Binder variants against a HAD hydrolase-like protein

The target was a HAD hydrolase-like protein from Dermacoccus.

Target sequence: MPIHRATGFKVALTTGFTRDVADMVLDGVGWRVGPLEDGGMVDALVTADEVAAGRPAPYMTFRAMERAGVVDVRRVVVAGDTGADLVAGTRSGAGLVAGVLSGSVSRETLEASPHTHVLPSVVEVLQEACPQ

Starting binder sequence: SPYKLILATDDLDPEPLPPVDLSTPAGRVEHYKGPFLAFMKKYEDEFLAKNPDFIKDYNAIKNSTSIDEIKKLIRKFIKKNFKLTESKLPV

Predicted starting complex, target first:
């Protein structure tokens, strides 16, 4: 994640938590949100209470685009470990919608949702999005 | 690369929950606590291994109808359990 951000990528987290709870959880695990030059581990955080509806609606994707300054959704990669993540990414029109097997949801469940890829982890998603 | 933004949900994020009725106090309470309860369930085995009070902590949050109380309980849980399970938590 950090190496790819140094090459011009923005990384955003989306979460079903409210902002208040998300802040408590991230503080508890020591994650900092903000620009890489300020020590941030992700560039933006979008929470469910900041949009009209969370996943599987596409609204958190669009809010993350606004915060990252990205205007073309085809330049967005969505990586998620649930069917709702995949539906949200697909509804948004994201260029790459990847289900990752690193979560607890089976391959069969992920493949039943609309997607472009099913990959072992976010590492493979980054390799797919940023070929050497 | 044609891509400029990677949007991820990580292992901390709870499974999405059914919509709640935000026009009611009960719906607003569930909207606040539900995702955290789902997160606690997702990592139940990890928390149980290190926290003998996990079931009590879970039930205290589940049974509360006060957002102020729920907030305090969540903060207390994080302080207690993230130190105890630091190497086992996702990320």
């Amino acid at each position: 994640m950090p190496i790819h951000r140094a090459t011009g990528f923005k990384v955003a987290l989306t979460t079903g938590f409210t902002r208040d709870v998300a802040d408590m959880v991230l503080d508890g695990v020591g994650w900092r949100v903000g620009p890489l030059e300020d020590g941030g581990m992700v560039d933006a955080l979008v929470t469910a209470d900041e949009v009209a509806a969370g996943r599987p609606a596409p609204y958190m994707t669009f809010r993350a685009m606004e915060r990252a300054g990205v205007v073309d959704v085809r330049r967005v990669v969505v990586a998620g470990d649930t069917g709702a993540d995949l539906v949200a990414g697909t509804r948004s029109g994201a260029g790459l919608v990847a289900g990752v097997l690193s979560g607890s949801v089976s391959r069969e469940t992920l493949e039943a949702s609309p997607h472009t890829h099913v990959l072992p982890s976010v590492v493979e998603v980054l390799q797919e999005a940023c070929p050497q | 690369s044609p891509y400029k933004l990677i949007l991820a949900t990580d292992d901390l994020d709870p499974e999405p929950l059914p919509p709640v009725d935000l026009s009611t106090p009960a719906g607003r309470v569930e909207h606040y606590k539900g995702p955290f309860l789902a997160f606690m369930k997702k990592y139940e085995d990890e928390f149980l291994a290190k926290n003998p009070d996990f079931i009590k902590d879970y039930n205290a949050i589940k049974n509360s109808t006060s957002i102020d109380e729920i907030k305090k309980l969540i903060r207390k849980f994080i302080k207690k359990n993230f130190k105890l399970t630091e190497s086992k938590l996702p990320v």

No experiment stands behind the structures or binding outcomes described here; all are predictions.

Carrying tyrosine 3 to leucine, in its N-terminal loop, the binder was predicted to bind worse than its parent, the starting design. The tyrosine had lain against the target's Phe9, Arg75, Val77, Gly95, Leu96 and Ala129, whereas leucine only grazed Arg75. Binder Ser1 also lost its hydrogen bond to the backbone of target Ala129. The smaller side chain apparently gave up a largely hydrophobic patch with little in return, and the mutation was dropped.

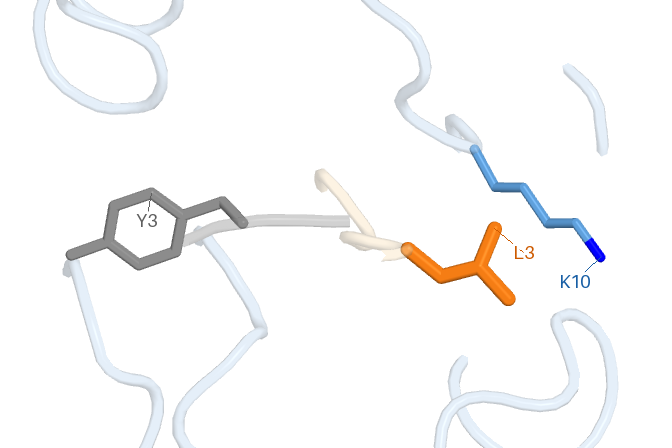
Tyrosine 3 to leucine near target Lys10, with the old binder laid onto the new pose, the old side chain gray, the new one orange and the target blue. These views use one predicted model apiece and draw its polar contacts as dashes; the text goes by what most predictions agree on, which may be fewer bonds.

With aspartate 13 to lysine, in the loop after the binder's strand, predicted binding weakened sharply. The aspartate had formed a salt bridge with target Arg55 and hydrogen bonds to target Thr15 and the Gly16 backbone. The variant could not be placed reliably, but reversing the charge presumably broke this network and set a cation against the arginine. Asp13 stayed.

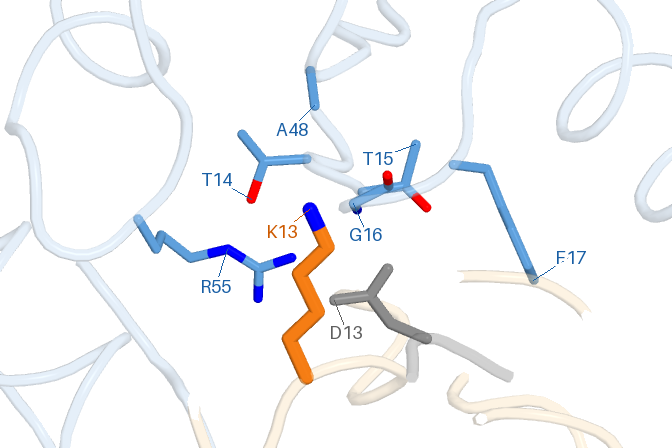
Aspartate 13 to lysine, with the variant laid onto the parent's pose beside target Thr15, Gly16 and Arg55.

After lysine 4 to histidine, just ahead of the strand, the binder was expected to bind as before. Histidine kept the backbone hydrogen bonds to target Lys10 and Arg75, removed a positive charge from beside that arginine, and reached target Val70. The main chain probably mattered more here than the side chain, and the parent was retained.

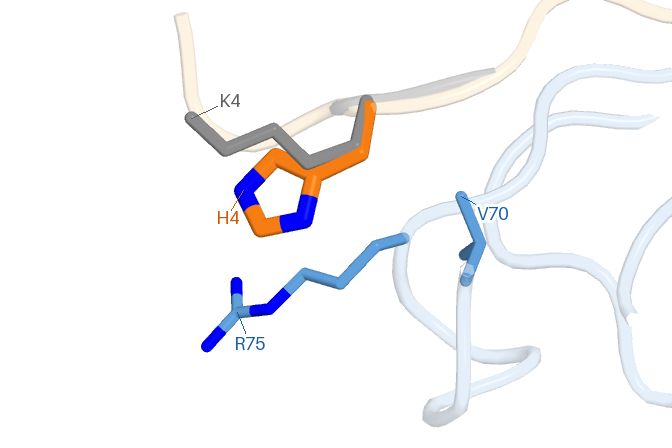
Lysine 4 to histidine, with target Val70 and Arg75.

For tyrosine 3 to glutamate, the prediction was essentially unaltered binding. Glutamate abandoned the tyrosine's patch for target Gly8 and Lys10, forming a salt bridge with the lysine, while binder Lys4 rearranged its hydrogen bonds. These new polar interactions may have repaid the lost ring packing in a way that leucine could not. Tyr3 remained in the parent.

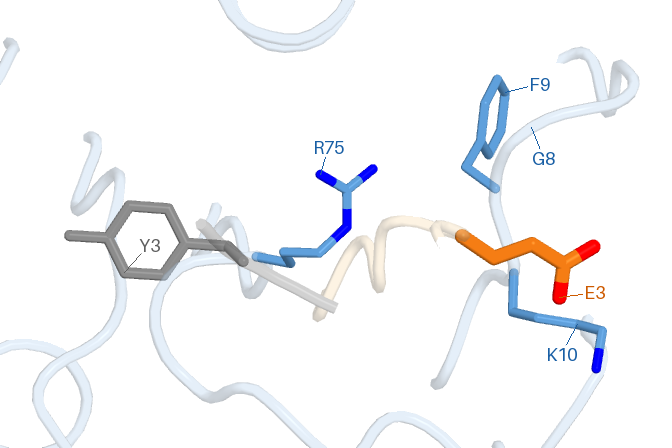
Tyrosine 3 to glutamate, with the old binder laid onto the new pose beside target Gly8, Phe9, Lys10 and Arg75.

Carrying leucine 7 to valine, in the middle of its strand, the binder was predicted to bind better than the parent. Backbone pairing with target Val77 and Ala79 persisted, while the side chain exchanged the target's Ala12, Thr14 and Val78 for Ala64 and stayed against Thr61. Beta-branched residues favor extended backbones, so valine may have steadied the strand or fitted the space more easily. This variant became the parent.

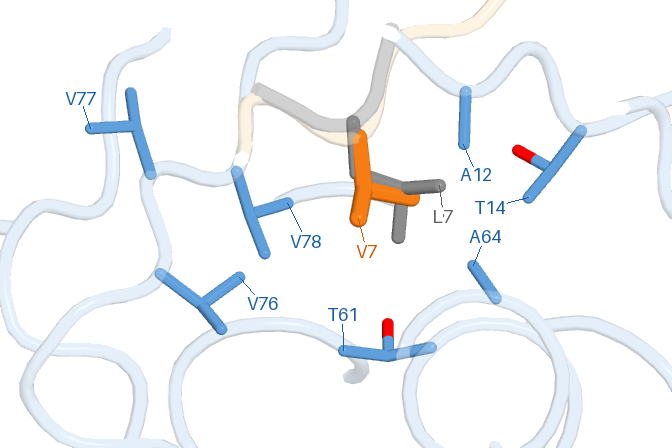
Leucine 7 to valine, among target Ala12, Thr14, Thr61, Ala64 and Val78.

With isoleucine 6 to leucine, next door on the strand, computed binding improved. Both isomers touched the target's Phe9, Val11, Val77 and Leu126 and paired with the backbone of its Lys10 and Ala12, so the local contacts did not explain the gain. Farther away, binder Leu84 and Leu89 met target Val29 and Trp31, respectively. The mutation was kept, and it argued against a general preference for beta branching along this strand.

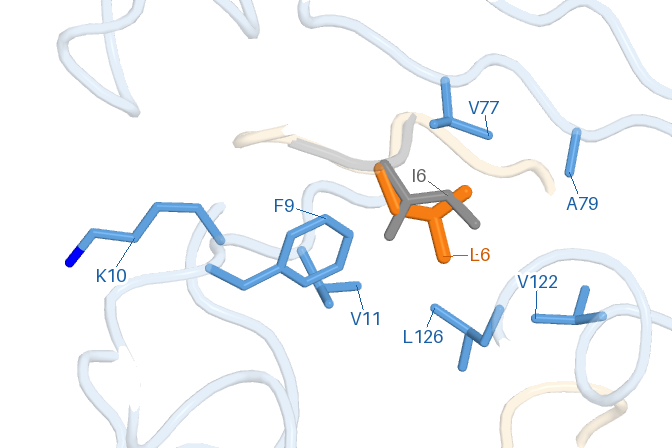
Isoleucine 6 to leucine, among target Phe9, Val11, Val77 and Leu126.

After aspartate 10 to valine, just past the strand, the binder was expected to bind more loosely. Valine preserved the aspartate's contact with target Leu13, reached Thr15 and added a backbone hydrogen bond to Thr14. Elsewhere, though, binder Leu12 and Leu84 both came away from target Val29. The local gains may have come at the expense of the surrounding fit, and the mutation was discarded.

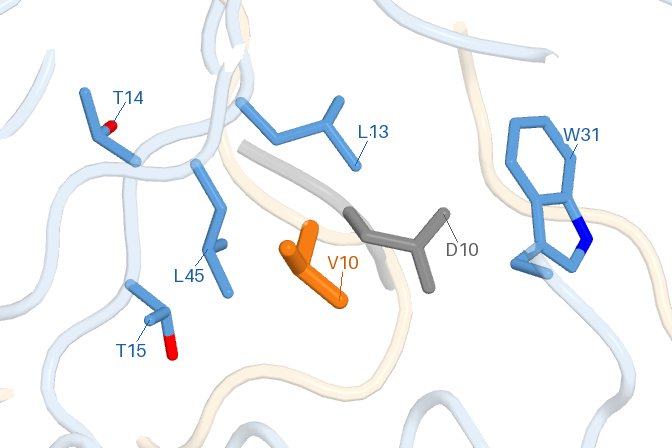
Aspartate 10 to valine, with target Leu13, Thr14, Thr15 and Trp31.

For histidine 31 to glutamine, in the binder's first helix, the prediction was improved binding. Histidine had only brushed target Thr18 and Asp49, while glutamine settled against Thr18, and binder Pro35 picked up target Gly16. A flexible, neutral amide perhaps suited this target loop better than a rigid ring. Gln31 was carried forward.

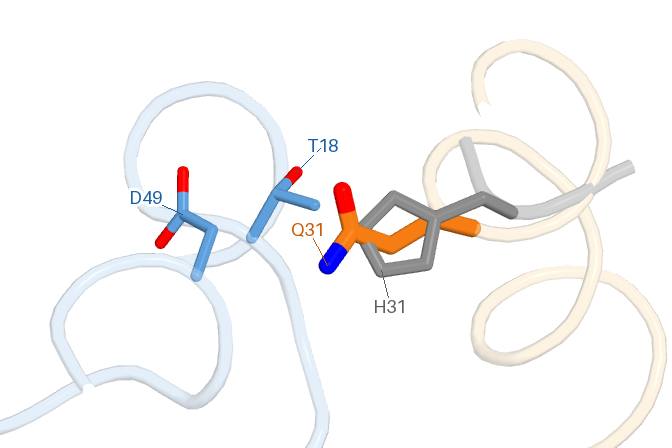
Histidine 31 to glutamine, with target Thr18 and Asp49.

Carrying both aspartate 11 to lysine, in the loop after the strand, and phenylalanine 82 to alanine, in the third helix, the binder was predicted to bind better than the parent. Binder Asp11 had sat near the like charge of target Asp81; lysine lay against that residue and the target's Ser102 and Gly103. Alanine surrendered most of the phenylalanine's contact with target Val25, Gly28 and Val29. Relief of repulsion was a plausible contributor, but this round could not apportion the credit. Both mutations entered the parent.

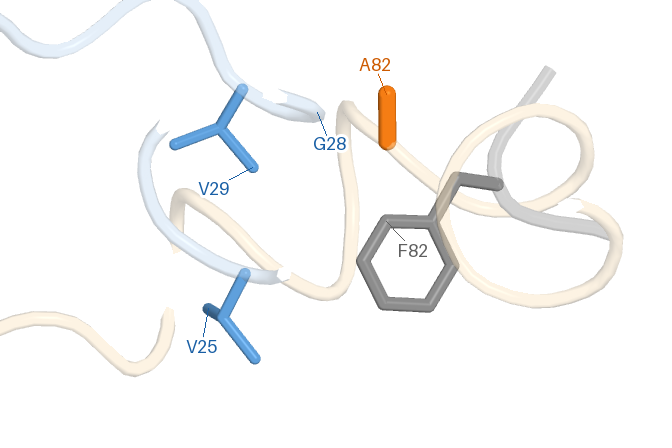
Phenylalanine 82 to alanine, with target Val25, Gly28 and Val29.

With lysine 71 to leucine, in the third helix, predicted binding held steady. The salt bridge to target Asp20 gave way to simple packing against it, and contact with target Met24 survived. The ion pair was probably worth little on balance, as is common where water competes for the charges. The parent kept Lys71.

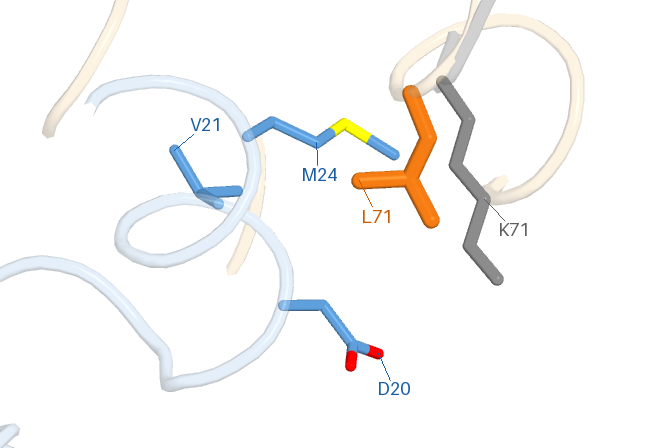
Lysine 71 to leucine, with target Asp20, Val21 and Met24.

After threonine 9 to tyrosine, at the end of the strand, the binder was expected to bind much as before. The ring spread across the target's Thr14, Arg55, Met60, Val78, Asp85 and Ala88, and a hydrogen bond to Thr61 replaced the threonine's bond to Asp85. Backbone pairing with target Ala79 was unchanged. The extra packing may merely have offset the cost of housing a large ring and losing the bond to a carboxylate. Thr9 was retained.

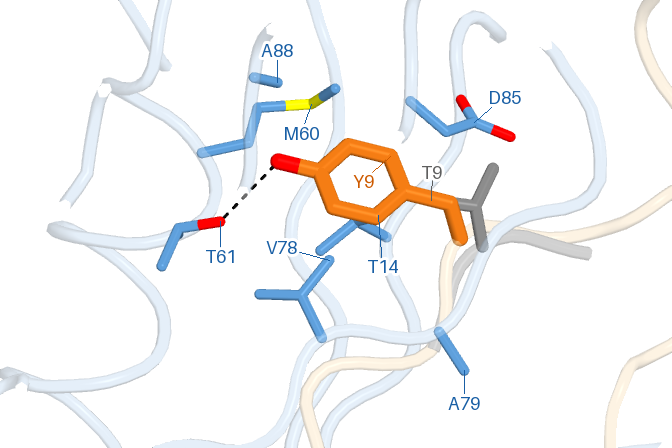
Threonine 9 to tyrosine, among target Thr14, Met60, Thr61, Val78, Asp85 and Ala88.

For tyrosine 32 to valine, in the first helix, the calculation gave roughly unaltered binding. Tyrosine had hydrogen-bonded to target Asp20 and rested on Val21 and Met24, whereas valine hardly reached Thr18 and Val21. Binder Ile74 gained contact with target Val21, which may have compensated. The ring appeared dispensable, but with no advantage to valine the parent stood.

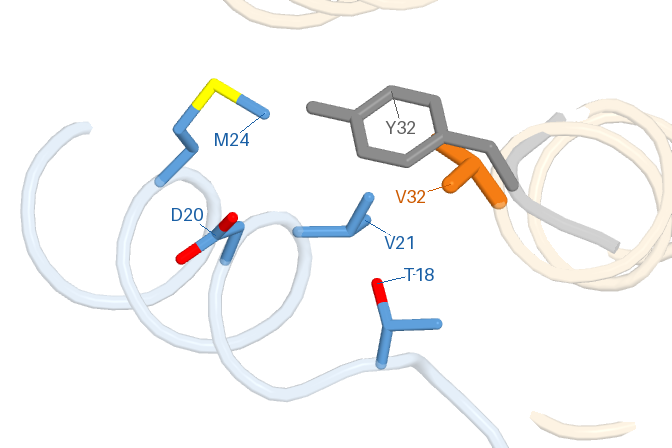
Tyrosine 32 to valine, with target Thr18, Asp20, Val21 and Met24.

Carrying tyrosine 43 to arginine, farther along that helix, the binder was predicted to bind far worse than the parent. Neither residue made a persistent contact with the target, although neighboring binder Lys42 lost its salt bridge to target Asp81. That alone seemed too little to explain so large a drop. The tyrosine may have supported the binder's own fold in a way that a charged side chain could not, and it was left in place.

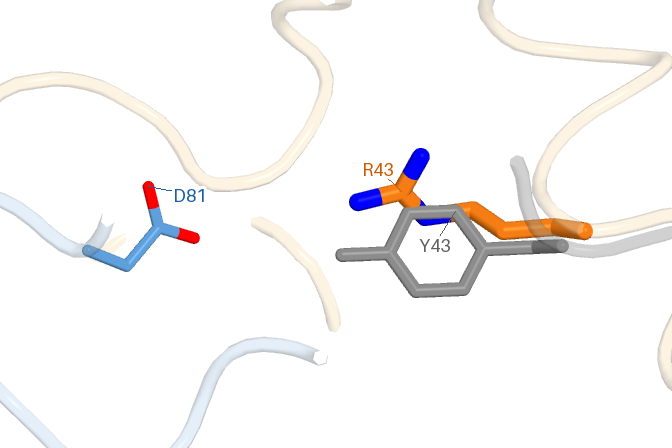
Tyrosine 43 to arginine, with target Asp81.

With glutamate 15 to aspartate, in the loop between the strand and the first helix, modelled binding stayed level. Glutamate had no lasting partner on the target, and the shorter acid only skimmed its Arg55 and Thr82. Binder Pro16 slipped off target Ala84. A conservative change at so loosely engaged a position evidently mattered little, and it was not adopted.

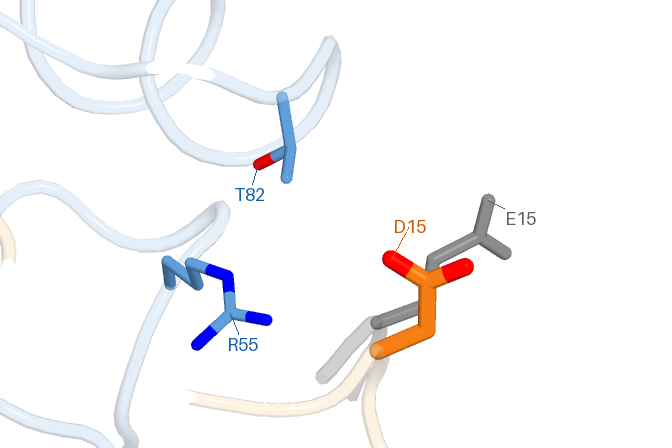
Glutamate 15 to aspartate, with target Arg55 and Thr82.

After lysine 11 to leucine, in the same loop, the binder was expected to bind about as tightly as before. Leucine still touched target Asp81 and Ser102, though no longer Gly103, and binder Lys42 reached target Ser104. A positive charge therefore seemed unnecessary here. If this position had contributed to the earlier double mutation's gain, removal of the aspartate was the likelier reason. Lys11 stayed.

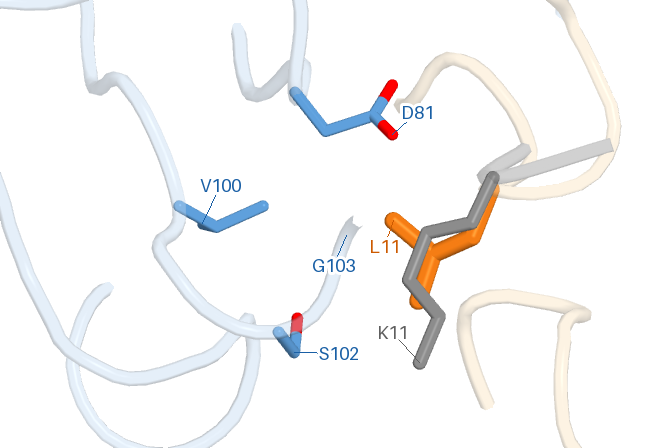
Lysine 11 to leucine, with target Asp81, Ser102 and Gly103.

For proline 16 to phenylalanine, farther along the loop, the prediction was little change in binding. Proline had leaned on target Arg55 and Ala84, while the aromatic ring found no stable seat on the target. Binder Asp13 added a contact with target Gly16. The proline's packing was apparently a minor contribution, and the parent was unchanged.

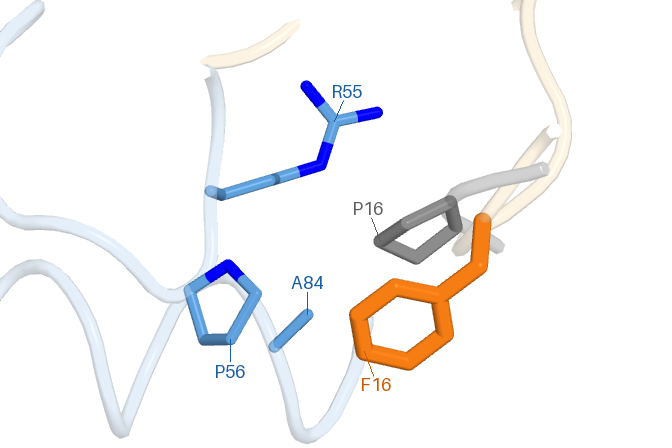
Proline 16 to phenylalanine, with target Arg55, Pro56 and Ala84.

Carrying aspartate 10 to proline, at the exit from the strand, the binder was predicted to bind better than the parent. Aspartate had touched target Leu13 and hydrogen-bonded to Thr15; proline made only glancing contact with the target's Leu13, Thr14 and Asp81. Binder Pro35, Phe36 and Ile74 gained contacts with target Gly16, Val25 and Val21, respectively, although binder Leu6 left target Leu126 and binder Lys11 left target Asp81. Since valine had fared worse here in an earlier parent, removing the charge was unlikely to be the whole explanation. Proline may instead have fixed the loop in a shape that helped seat the helices. The mutation was kept.

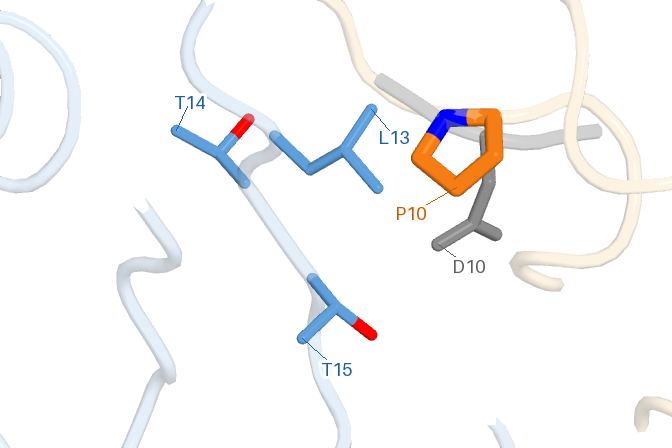
Aspartate 10 to proline, with target Leu13, Thr14 and Thr15.

The best design of the series combined isoleucine 6 to leucine, leucine 7 to valine, aspartate 10 to proline, aspartate 11 to lysine, histidine 31 to glutamine and phenylalanine 82 to alanine. It was predicted to bind far better than the starting design, and its interface was modelled with confidence.

Final binder sequence: SPYKLLVATPKLDPEPLPPVDLSTPAGRVEQYKGPFLAFMKKYEDEFLAKNPDFIKDYNAIKNSTSIDEIKKLIRKFIKKNAKLTESKLPV

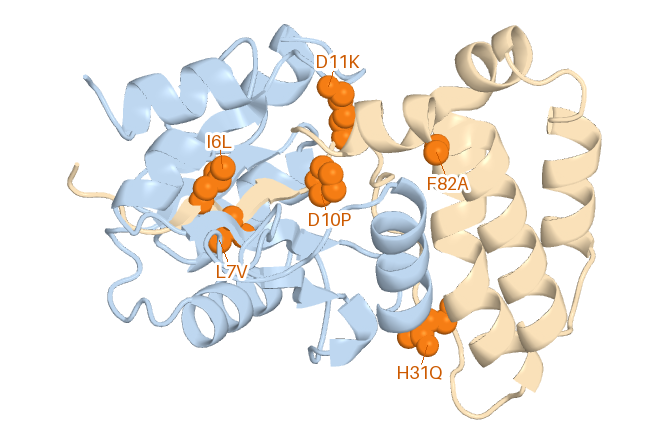
The whole final complex, with the target pale blue, the binder pale orange and the side chains that differ from the start as orange spheres.

Taken together, the predictions favored a binder built around a strand, residues 5 to 9, whose backbone paired with the target's Ala12 and Thr14 on one side and Val77 and Ala79 on the other. Its aliphatic side chains appeared sensitive to shape, with leucine preferred at position 6, against target Phe9, Val11 and Val77, and valine at position 7, against target Thr61 and Ala64. Position 9 accepted threonine or tyrosine. Ahead of the strand, position 3 did equally well with a tyrosine covering the hydrophobic patch or a glutamate paired with target Lys10.

Beyond the strand, the predictions favored proline at binder position 10, lysine or leucine at 11 beside target Asp81, and especially aspartate at 13, facing target Thr15, Gly16 and Arg55. In the helices they favored glutamine at 31, against target Thr18, and tyrosine at 43, despite its lack of steady target contact. Binder Pro35, Phe36, Phe39, Ile74 and Ile78 covered the hydrophobic surface formed by target Phe17, Val21, Met24 and Val25, though their importance was never tested by mutation. Binder positions 4, 15, 16, 32 and 71 tolerated the substitutions tried, and the best design did without a large ring at 82.

The changes most strongly disfavored in the predictions were lysine at binder position 13 and arginine at 43, followed by leucine at 3 and valine at 10. An acid at position 11 was probably also worth avoiding, although its removal was never tested alone.